Substitutions in a minibinder against ribosomal RNA large subunit methyltransferase H

The target is ribosomal RNA large subunit methyltransferase H from Prochlorococcus: MINISHYKIIAVGKIKKLWIQEGIEMYRKRLPGLEIVEIKEKNKRKEEHTIKEIIGKNETLVTLNENGQSFTSTQLATKLLNSYNQKIFFVIGGASGLSPSINNSASWQLSLSPLTFPHEIARLLLIEQLYRAKNITQGGPYHKG

The starting binder is: SRLERAIRVLREQLEIAEAGRYESIDWDRFDAGMDVLASYLKERGRLEEAFLSPDGQETAQKIFFGLVDTWVDEAQ

Predicted complex (target, then binder):
């Protein structure tokens, strides 16, 4: 089974949209142990520096990038289950995206869509997909698949 | 009404998404419509359940637009 407490999301920028705040909080309540670290929007270099300080060495880094690997929810759940013993740091850029340097440092890159979602929606969708993956691996009723 | 306008706006954006023209989505109008629709559902105690609607074996993108489509249908 996947262990949500092994996951940390590092996200650049604030969630300002109320409907997104409501959705994120609803999923977070059902994901005990998930840590979300919000960092201030600055320039990409400063953001990269802060992100690298948080992650440290030898951790599994996954960046969200529309050019990354695309998964169905079942495929993503399987990917995460195959790494159930690893801490995974998910990194979401702000309005300007992530630097090529941080993306190239990733263990793998996750695409939620071939389009570039607004960063607030991307954060909501990542959290939803983690909740869905938990339910898939634990046989919960949320995913009908 | 504000709700009827929000539904119309969101249906327009959903049609763009269904046509595969995702780069043409107007996210400012989308967000404005979603704020109205979410407030409507919240006033009726239905917002949490609306975020938990189950869906099939799809990508995050398809699940998201399916969710929005369900919200629009329920609000009508």
């Amino acid at each position: 089974m996947i262990n949500i407490s092994h996951y940390k999301i590092i996200a650049v920028g604030k969630i300002k949209k109320l409907w997104i705040q409501e959705g994120i909080e609803m999923y977070r309540k059902r994901l005990p142990g998930l840590e979300i670290v919000e960092i201030k929007e600055k320039n990409k270099r400063k953001e990269e520096h802060t992100i690298k300080e948080i992650i440290g060495k030898n951790e599994t880094l996954v960046t969200l990038n529309e050019n990354g690997q695309s998964f169905t929810s079942t495929q993503l759940a399987t990917k995460l289950l195959n790494s159930y013993n690893q801490k995974i740091f998910f990194v979401i850029g702000g309005a300007s995206g992530l630097s090529p340097s941080i993306n190239n440092s990733a263990s793998w890159q996750l695409s939620l869509s071939p389009l570039t979602f607004p960063h607030e929606i991307a954060r909501l969708l990542l959290i939803e997909q983690l909740y869905r993956a938990k339910n898939i691996t634990q046989g919960g009723p949320y995913h009908k698949g | 009404s504000r709700l009827e306008r929000a539904i119309r706006v969101l249906r327009e954006q959903l049609e763009i998404a269904e046509a595969g023209r995702y780069e043409s989505i107007d996210w400012d109008r989308f967000d404005a419509g979603m704020d109205v629709l979410a407030s409507y559902l919240k006033e009726r105690g239905r917002l949490e359940e609306a975020f938990l609607s189950p869906d099939g074996q799809e990508t995050a993108q398809k699940i998201f637009f399916g969710l929005v489509d369900t919200w629009v249908d329920e609000a009508q």

All structures and binding effects here come from computation rather than measurement.

The first mutant combines L47M and I63L, and its engagement with the target likely fades sharply. Leu47, in the binder's third helix, rests against the target's Glu22, which methionine only grazes, and the binder's Phe51 also loses touch with that glutamate. In the fourth helix, leucine meets the target's Arg132 just as Ile63 does. The visible damage lies around position 47, but either substitution could be responsible.

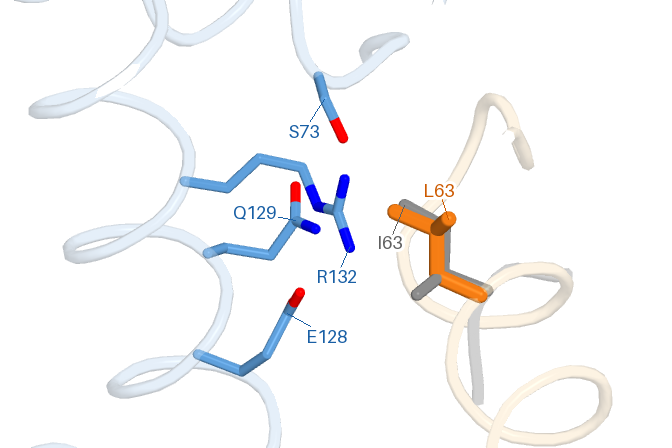
I63L beside the target's Ser73, Glu128, Gln129 and Arg132, with the old side chain gray, the new one orange and target residues blue. The close-ups each come from a single predicted structure, whose polar contacts are dashed; the description keeps to bonds found in a majority of the models.

Next come L47A and Q61M, for which predicted binding is far worse. Alanine has no lasting contact with Glu22. In the fourth helix, Gln61 hydrogen-bonds to the target's Ser113 and lies against Phe117, whereas methionine, lacking the amide, holds neither. The whole binder shifts, and its Glu48 loses a salt bridge to the target's Lys29. The starting design remains the incumbent, the best so far.

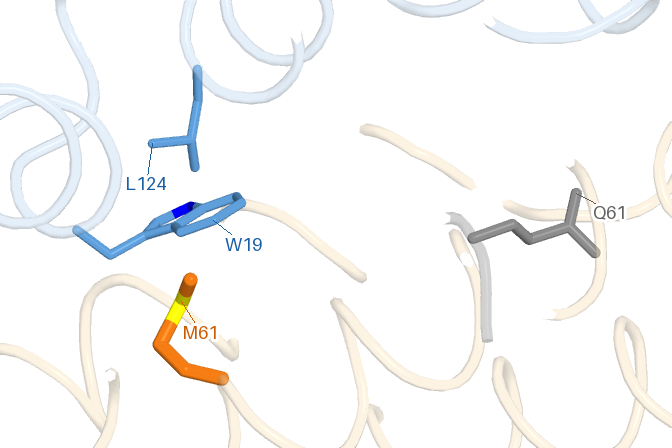
Q61M with the target's Trp19 and Leu124, the old binder superposed on the new pose.

With L52V, modelled binding suffers badly. Leu52, in the third helix, sits against the target's Met26, Tyr27, Arg30, Tyr131 and Tyr142, and valine keeps none of these steadily. Both side chains are hydrophobic, so the likely problem is shape: valine is shorter and branches right next to the backbone.

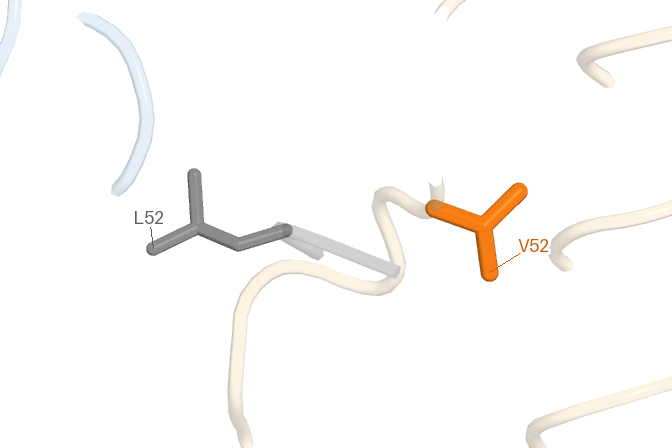
L52V, the old binder superposed on the new pose, with no target residue near enough to draw.

The D55E and A60G mutant likely engages the target less well. Position 55, in the loop before the fourth helix, only skims the target's Arg132, His143 and Lys144 with either acid. Ala60, in that helix, nestles against the target's Leu112 and Gln129, which glycine scarcely reaches. Losing a methyl group and loosening the helix could explain the decline, although the substitutions are not separated.

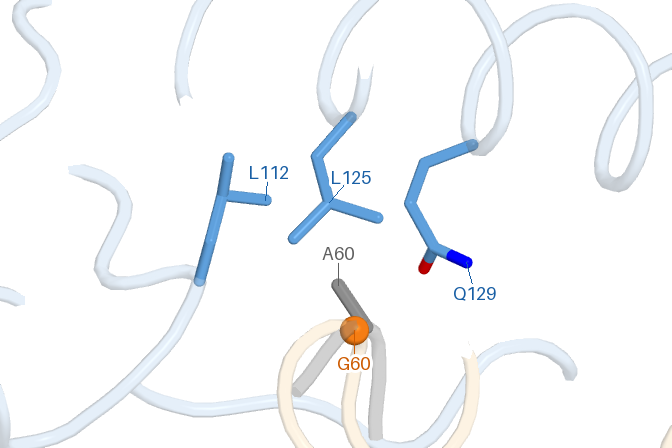
A60G with the target's Leu112, Leu125 and Gln129.

For D31Q with Q61H, the prediction is weaker binding. In the second helix, Asp31 forms a salt bridge with the target's Lys17; neutral glutamine keeps the contact without the charge. His61 gives up the hydrogen bond to Ser113, though it touches the target's Pro114 and makes a backbone hydrogen bond with Leu112. The binder's Phe30 also leaves the target's Trp19. The gains apparently fail to cover the losses.

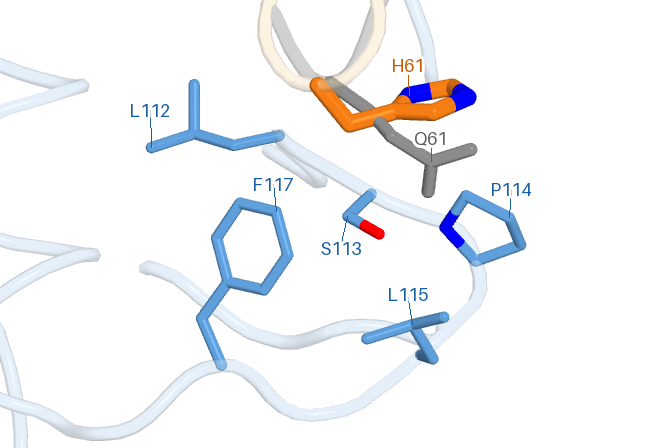
Q61H along the target's Leu112, Ser113, Pro114, Leu115 and Phe117.

As for A38L with D55E, computed binding drops steeply. Leucine lies against the target's Trp19, as Ala38 does in the second helix, and Glu55 gains a backbone hydrogen bond to Arg132. The losses are in the third helix, where Glu48 parts from the target's Lys29 and Leu52 from Met26. A bulkier residue 38 may disturb the seating, but this pair cannot establish that.

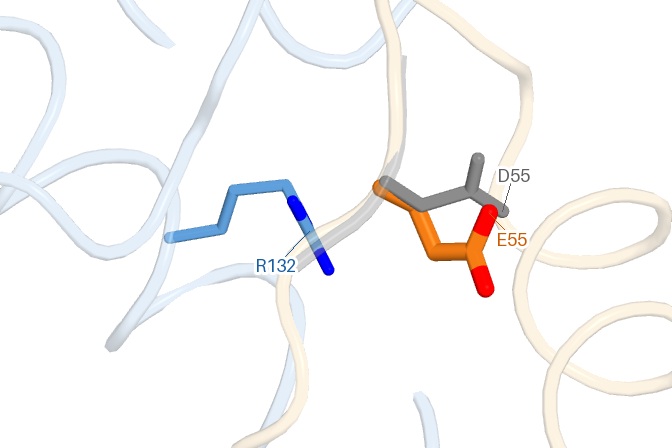
D55E beside the target's Arg132.

Pairing L52A with Q61F likely weakens engagement a great deal. Alanine, like valine, leaves the patch around the target's Tyr27 and Tyr142 unattended. Phe61 behaves much like histidine, touching Pro114 but losing the hydrogen bond to Ser113. The binder's Ser53 gains a hydrogen bond to the target's Arg132, while Phe51 loses its backbone bond to Tyr27. The result fits a need for length at position 52, though Phe61 may contribute.

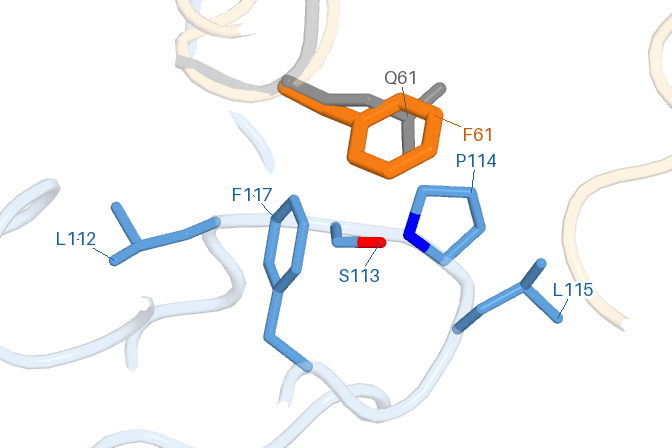
Q61F along the target's Leu112, Ser113, Pro114, Leu115 and Phe117.

The next substitution is D35E, and predicted binding improves. Asp35, in the second helix, hardly reaches the target's Leu18 and Trp19. With an extra methylene, glutamate lies against both and hydrogen-bonds to their backbone, whose NH groups are natural partners for a carboxylate. A better fit here plausibly helps, though the hydrogen bonds themselves need not be the cause. This mutant becomes the incumbent.

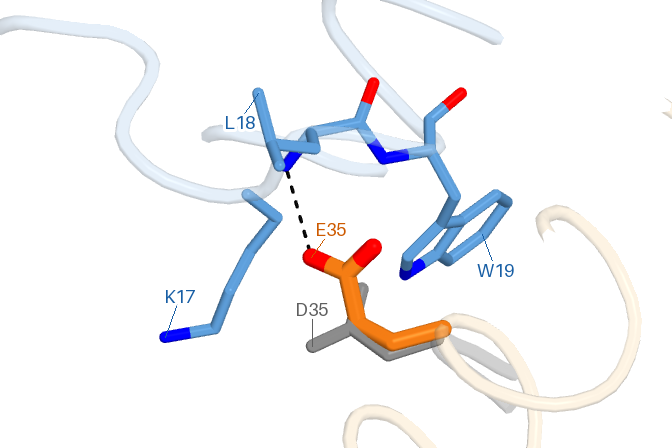
D35E with the target's Lys17, Leu18 and Trp19.

On that background, the L47Y mutant's engagement likely falls a long way. Tyrosine keeps the leucine's contact with the target's Glu22 and adds a hydrogen bond to the backbone of Trp19. The contacts do not explain the loss; perhaps a large, rigid ring fits poorly here.

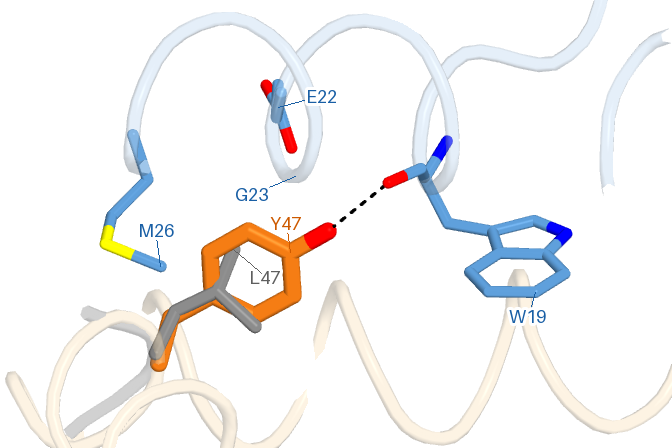
L47Y with the target's Trp19, Glu22, Gly23 and Met26.

For E35I and E48D together, the predicted consequence is poorer binding. Isoleucine cannot make the glutamate's hydrogen bonds and only brushes the target's Trp19. In the incumbent, Glu48 lies against the target's Met26 and Arg30 and forms a salt bridge with the arginine; aspartate keeps only Met26, presumably because it is too short. Either loss could matter.

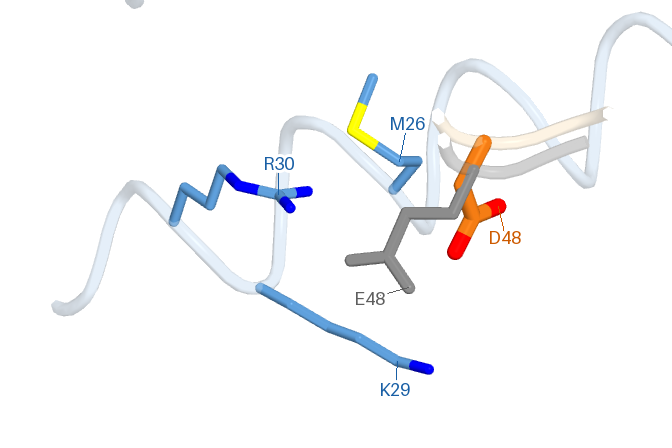
E48D facing the target's Met26, Lys29 and Arg30.

In the case of F51E with D55G, modelled binding suffers greatly. Phe51, in the third helix, covers the target's Gly23, Met26 and Tyr27. Glutamate keeps the backbone hydrogen bond to Tyr27 but leaves Gly23, and it puts a charge on a largely nonpolar surface. Gly55 gains a backbone bond with the target's Lys144. Losing the ring seems the likelier culprit, though it is not tested alone.

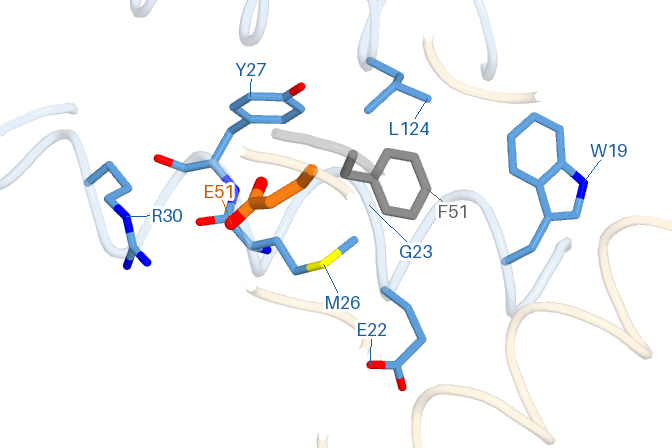
F51E among the target's Trp19, Glu22, Gly23, Met26, Tyr27, Arg30 and Leu124.

The L52M mutant's engagement likely remains steady. Methionine keeps the leucine's contacts with the target's Arg30, Tyr131 and Tyr142, and trades Tyr27 for Met26. Set beside valine and alanine, this suggests that the site needs a hydrophobic side chain of sufficient reach. With no clear gain, the incumbent keeps Leu52.

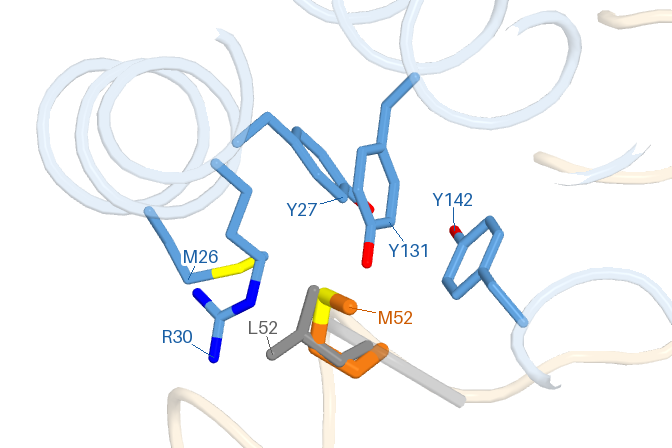
L52M with the target's Met26, Tyr27, Arg30, Tyr131 and Tyr142.

Turning to L47F, the prediction is much weaker binding. The ring retains the target's Glu22 and adds Gly23, while the binder's Ser53, Asp55 and Gly56 gain backbone hydrogen bonds to the target's Tyr142, Arg132 and Thr74, respectively. As with tyrosine, extra contacts accompany a poorer result and cannot account for it.

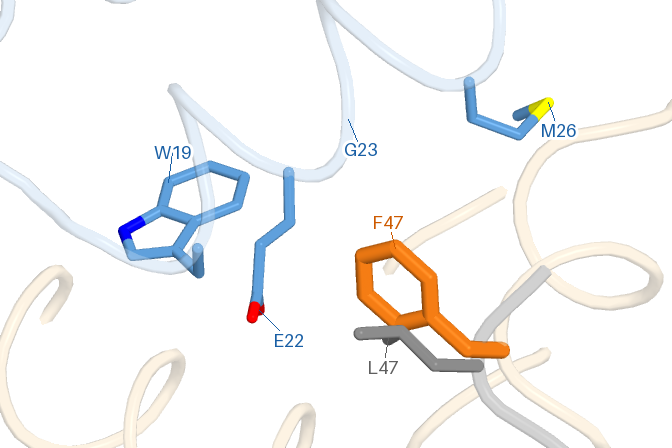
L47F with the target's Trp19, Glu22, Gly23 and Met26.

With P54V and A60P, computed binding improves. In the loop, Pro54 rests on the target's Tyr142 and makes a backbone hydrogen bond with Lys144, whereas valine merely skims both. Pro60 keeps the alanine's contacts with the target's Leu112 and Gln129 and adds Leu125, although the binder's Gln61 slips off Phe117. Proline often suits the start of a helix, and here it may both stiffen the backbone and fill a small hollow. The credit belongs to the pair, and both join Glu35 in the new incumbent.

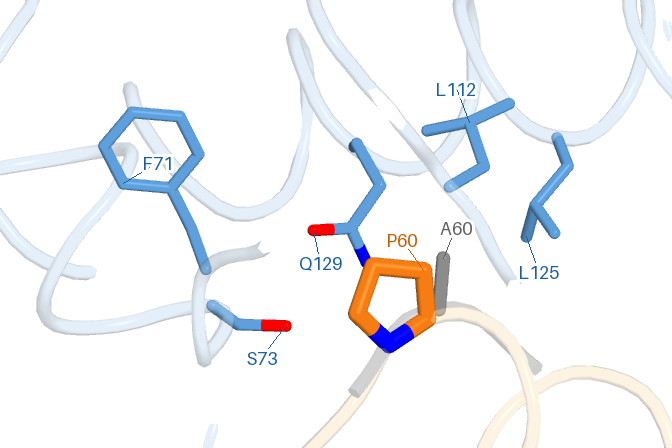
A60P with the target's Phe71, Ser73, Leu112, Leu125 and Gln129.

The F51E and P60I mutant's engagement likely fades drastically. No reliable bound arrangement emerges, so its contacts cannot be read. It gives up the ring that, in the incumbent, covers the target's Trp19, Glu22, Gly23 and Tyr27, along with the proline against Leu112, Leu125 and Gln129. Both mutants carrying Glu51 fare badly, but isoleucine may add trouble of its own.

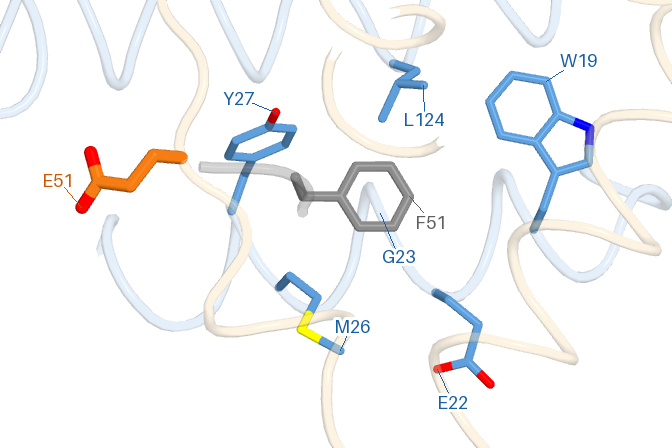
F51E with the target's Trp19, Glu22, Gly23, Met26, Tyr27 and Leu124, the mutant superposed on the earlier design's pose.

When the substitution is D31Y, predicted binding holds. Asp31 now touches the target's Lys17 and hydrogen-bonds to Trp19; tyrosine drops that bond but spreads across Lys17, Trp19, Pro118 and Ile121. Meanwhile the binder's Phe30 leaves Trp19 and Glu35 leaves Leu18. The gains and losses appear to cancel, and Asp31 stays.

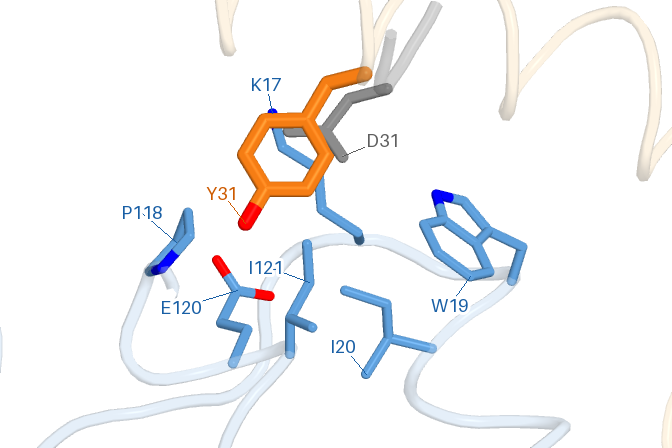
D31Y with the target's Lys17, Trp19, Ile20, Pro118, Glu120 and Ile121.

As for E35L, modelled binding is essentially unaffected. Leucine gives up the hydrogen bonds to the backbone of the target's Leu18 and Trp19 and makes only glancing contact with them. Those bonds are therefore probably dispensable in this background, and the contacts do not explain why leucine matches glutamate while aspartate earlier fell short. The incumbent retains Glu35.

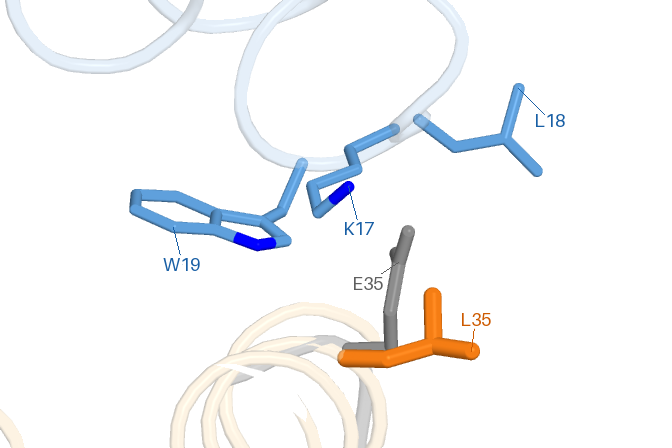
E35L with the target's Lys17, Leu18 and Trp19.

The A38S and Q57A mutant's engagement likely stays about level. Serine is small like alanine but more polar, and has a looser hold on the target's Trp19. Position 57, in the loop, only brushes the target's His143 as either glutamine or alanine. The binder's Phe51 loses Trp19 and Glu22 without evident cost, and neither substitution is carried forward.

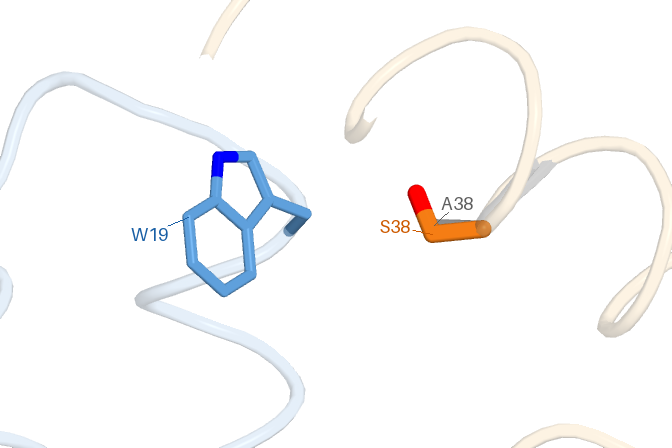
A38S beside the target's Trp19.

The best design overall carries D35E, P54V and A60P. It is predicted to bind far better than the starting design, and its interface is modelled with confidence. Its sequence is: SRLERAIRVLREQLEIAEAGRYESIDWDRFDAGMEVLASYLKERGRLEEAFLSVDGQETPQKIFFGLVDTWVDEAQ

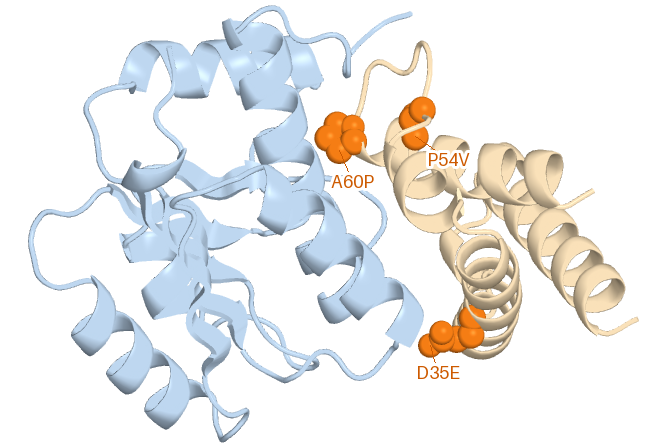
The final complex, with the target pale blue, the binder pale orange and side chains that differ from the start as orange spheres.

The predictions favor a binder that covers this target's nonpolar surface with closely fitted side chains. The clearest demands fall on the third helix. Position 47 favors leucine against the target's Glu22 and Met26; aromatic rings fare badly there, as do mutants containing methionine or alanine. Position 52 needs the reach of leucine or methionine toward the target's Arg30 and Tyr142, so valine and alanine are best avoided. Position 51 appears to want its phenylalanine over the target's Gly23 and Tyr27 rather than an acid, and a full-length glutamate at 48 reaches Lys29 and Arg30.

Around the target's Trp19, the predictions prefer glutamate to aspartate at binder position 35, tolerate leucine there and tyrosine at 31, and lean toward a small residue at 38. Proline at 60, facing the target's Leu112, Leu125 and Gln129, is favored together with valine at 54. Gln61 seems worth keeping for its bond to the target's Ser113, although it is only ever replaced alongside another residue. The binder's Trp27, Phe64 and Phe65 provide aromatic cover around the target's Phe117, but go untested. Throughout, added bulk or an extra hydrogen bond is no assurance of better predicted binding.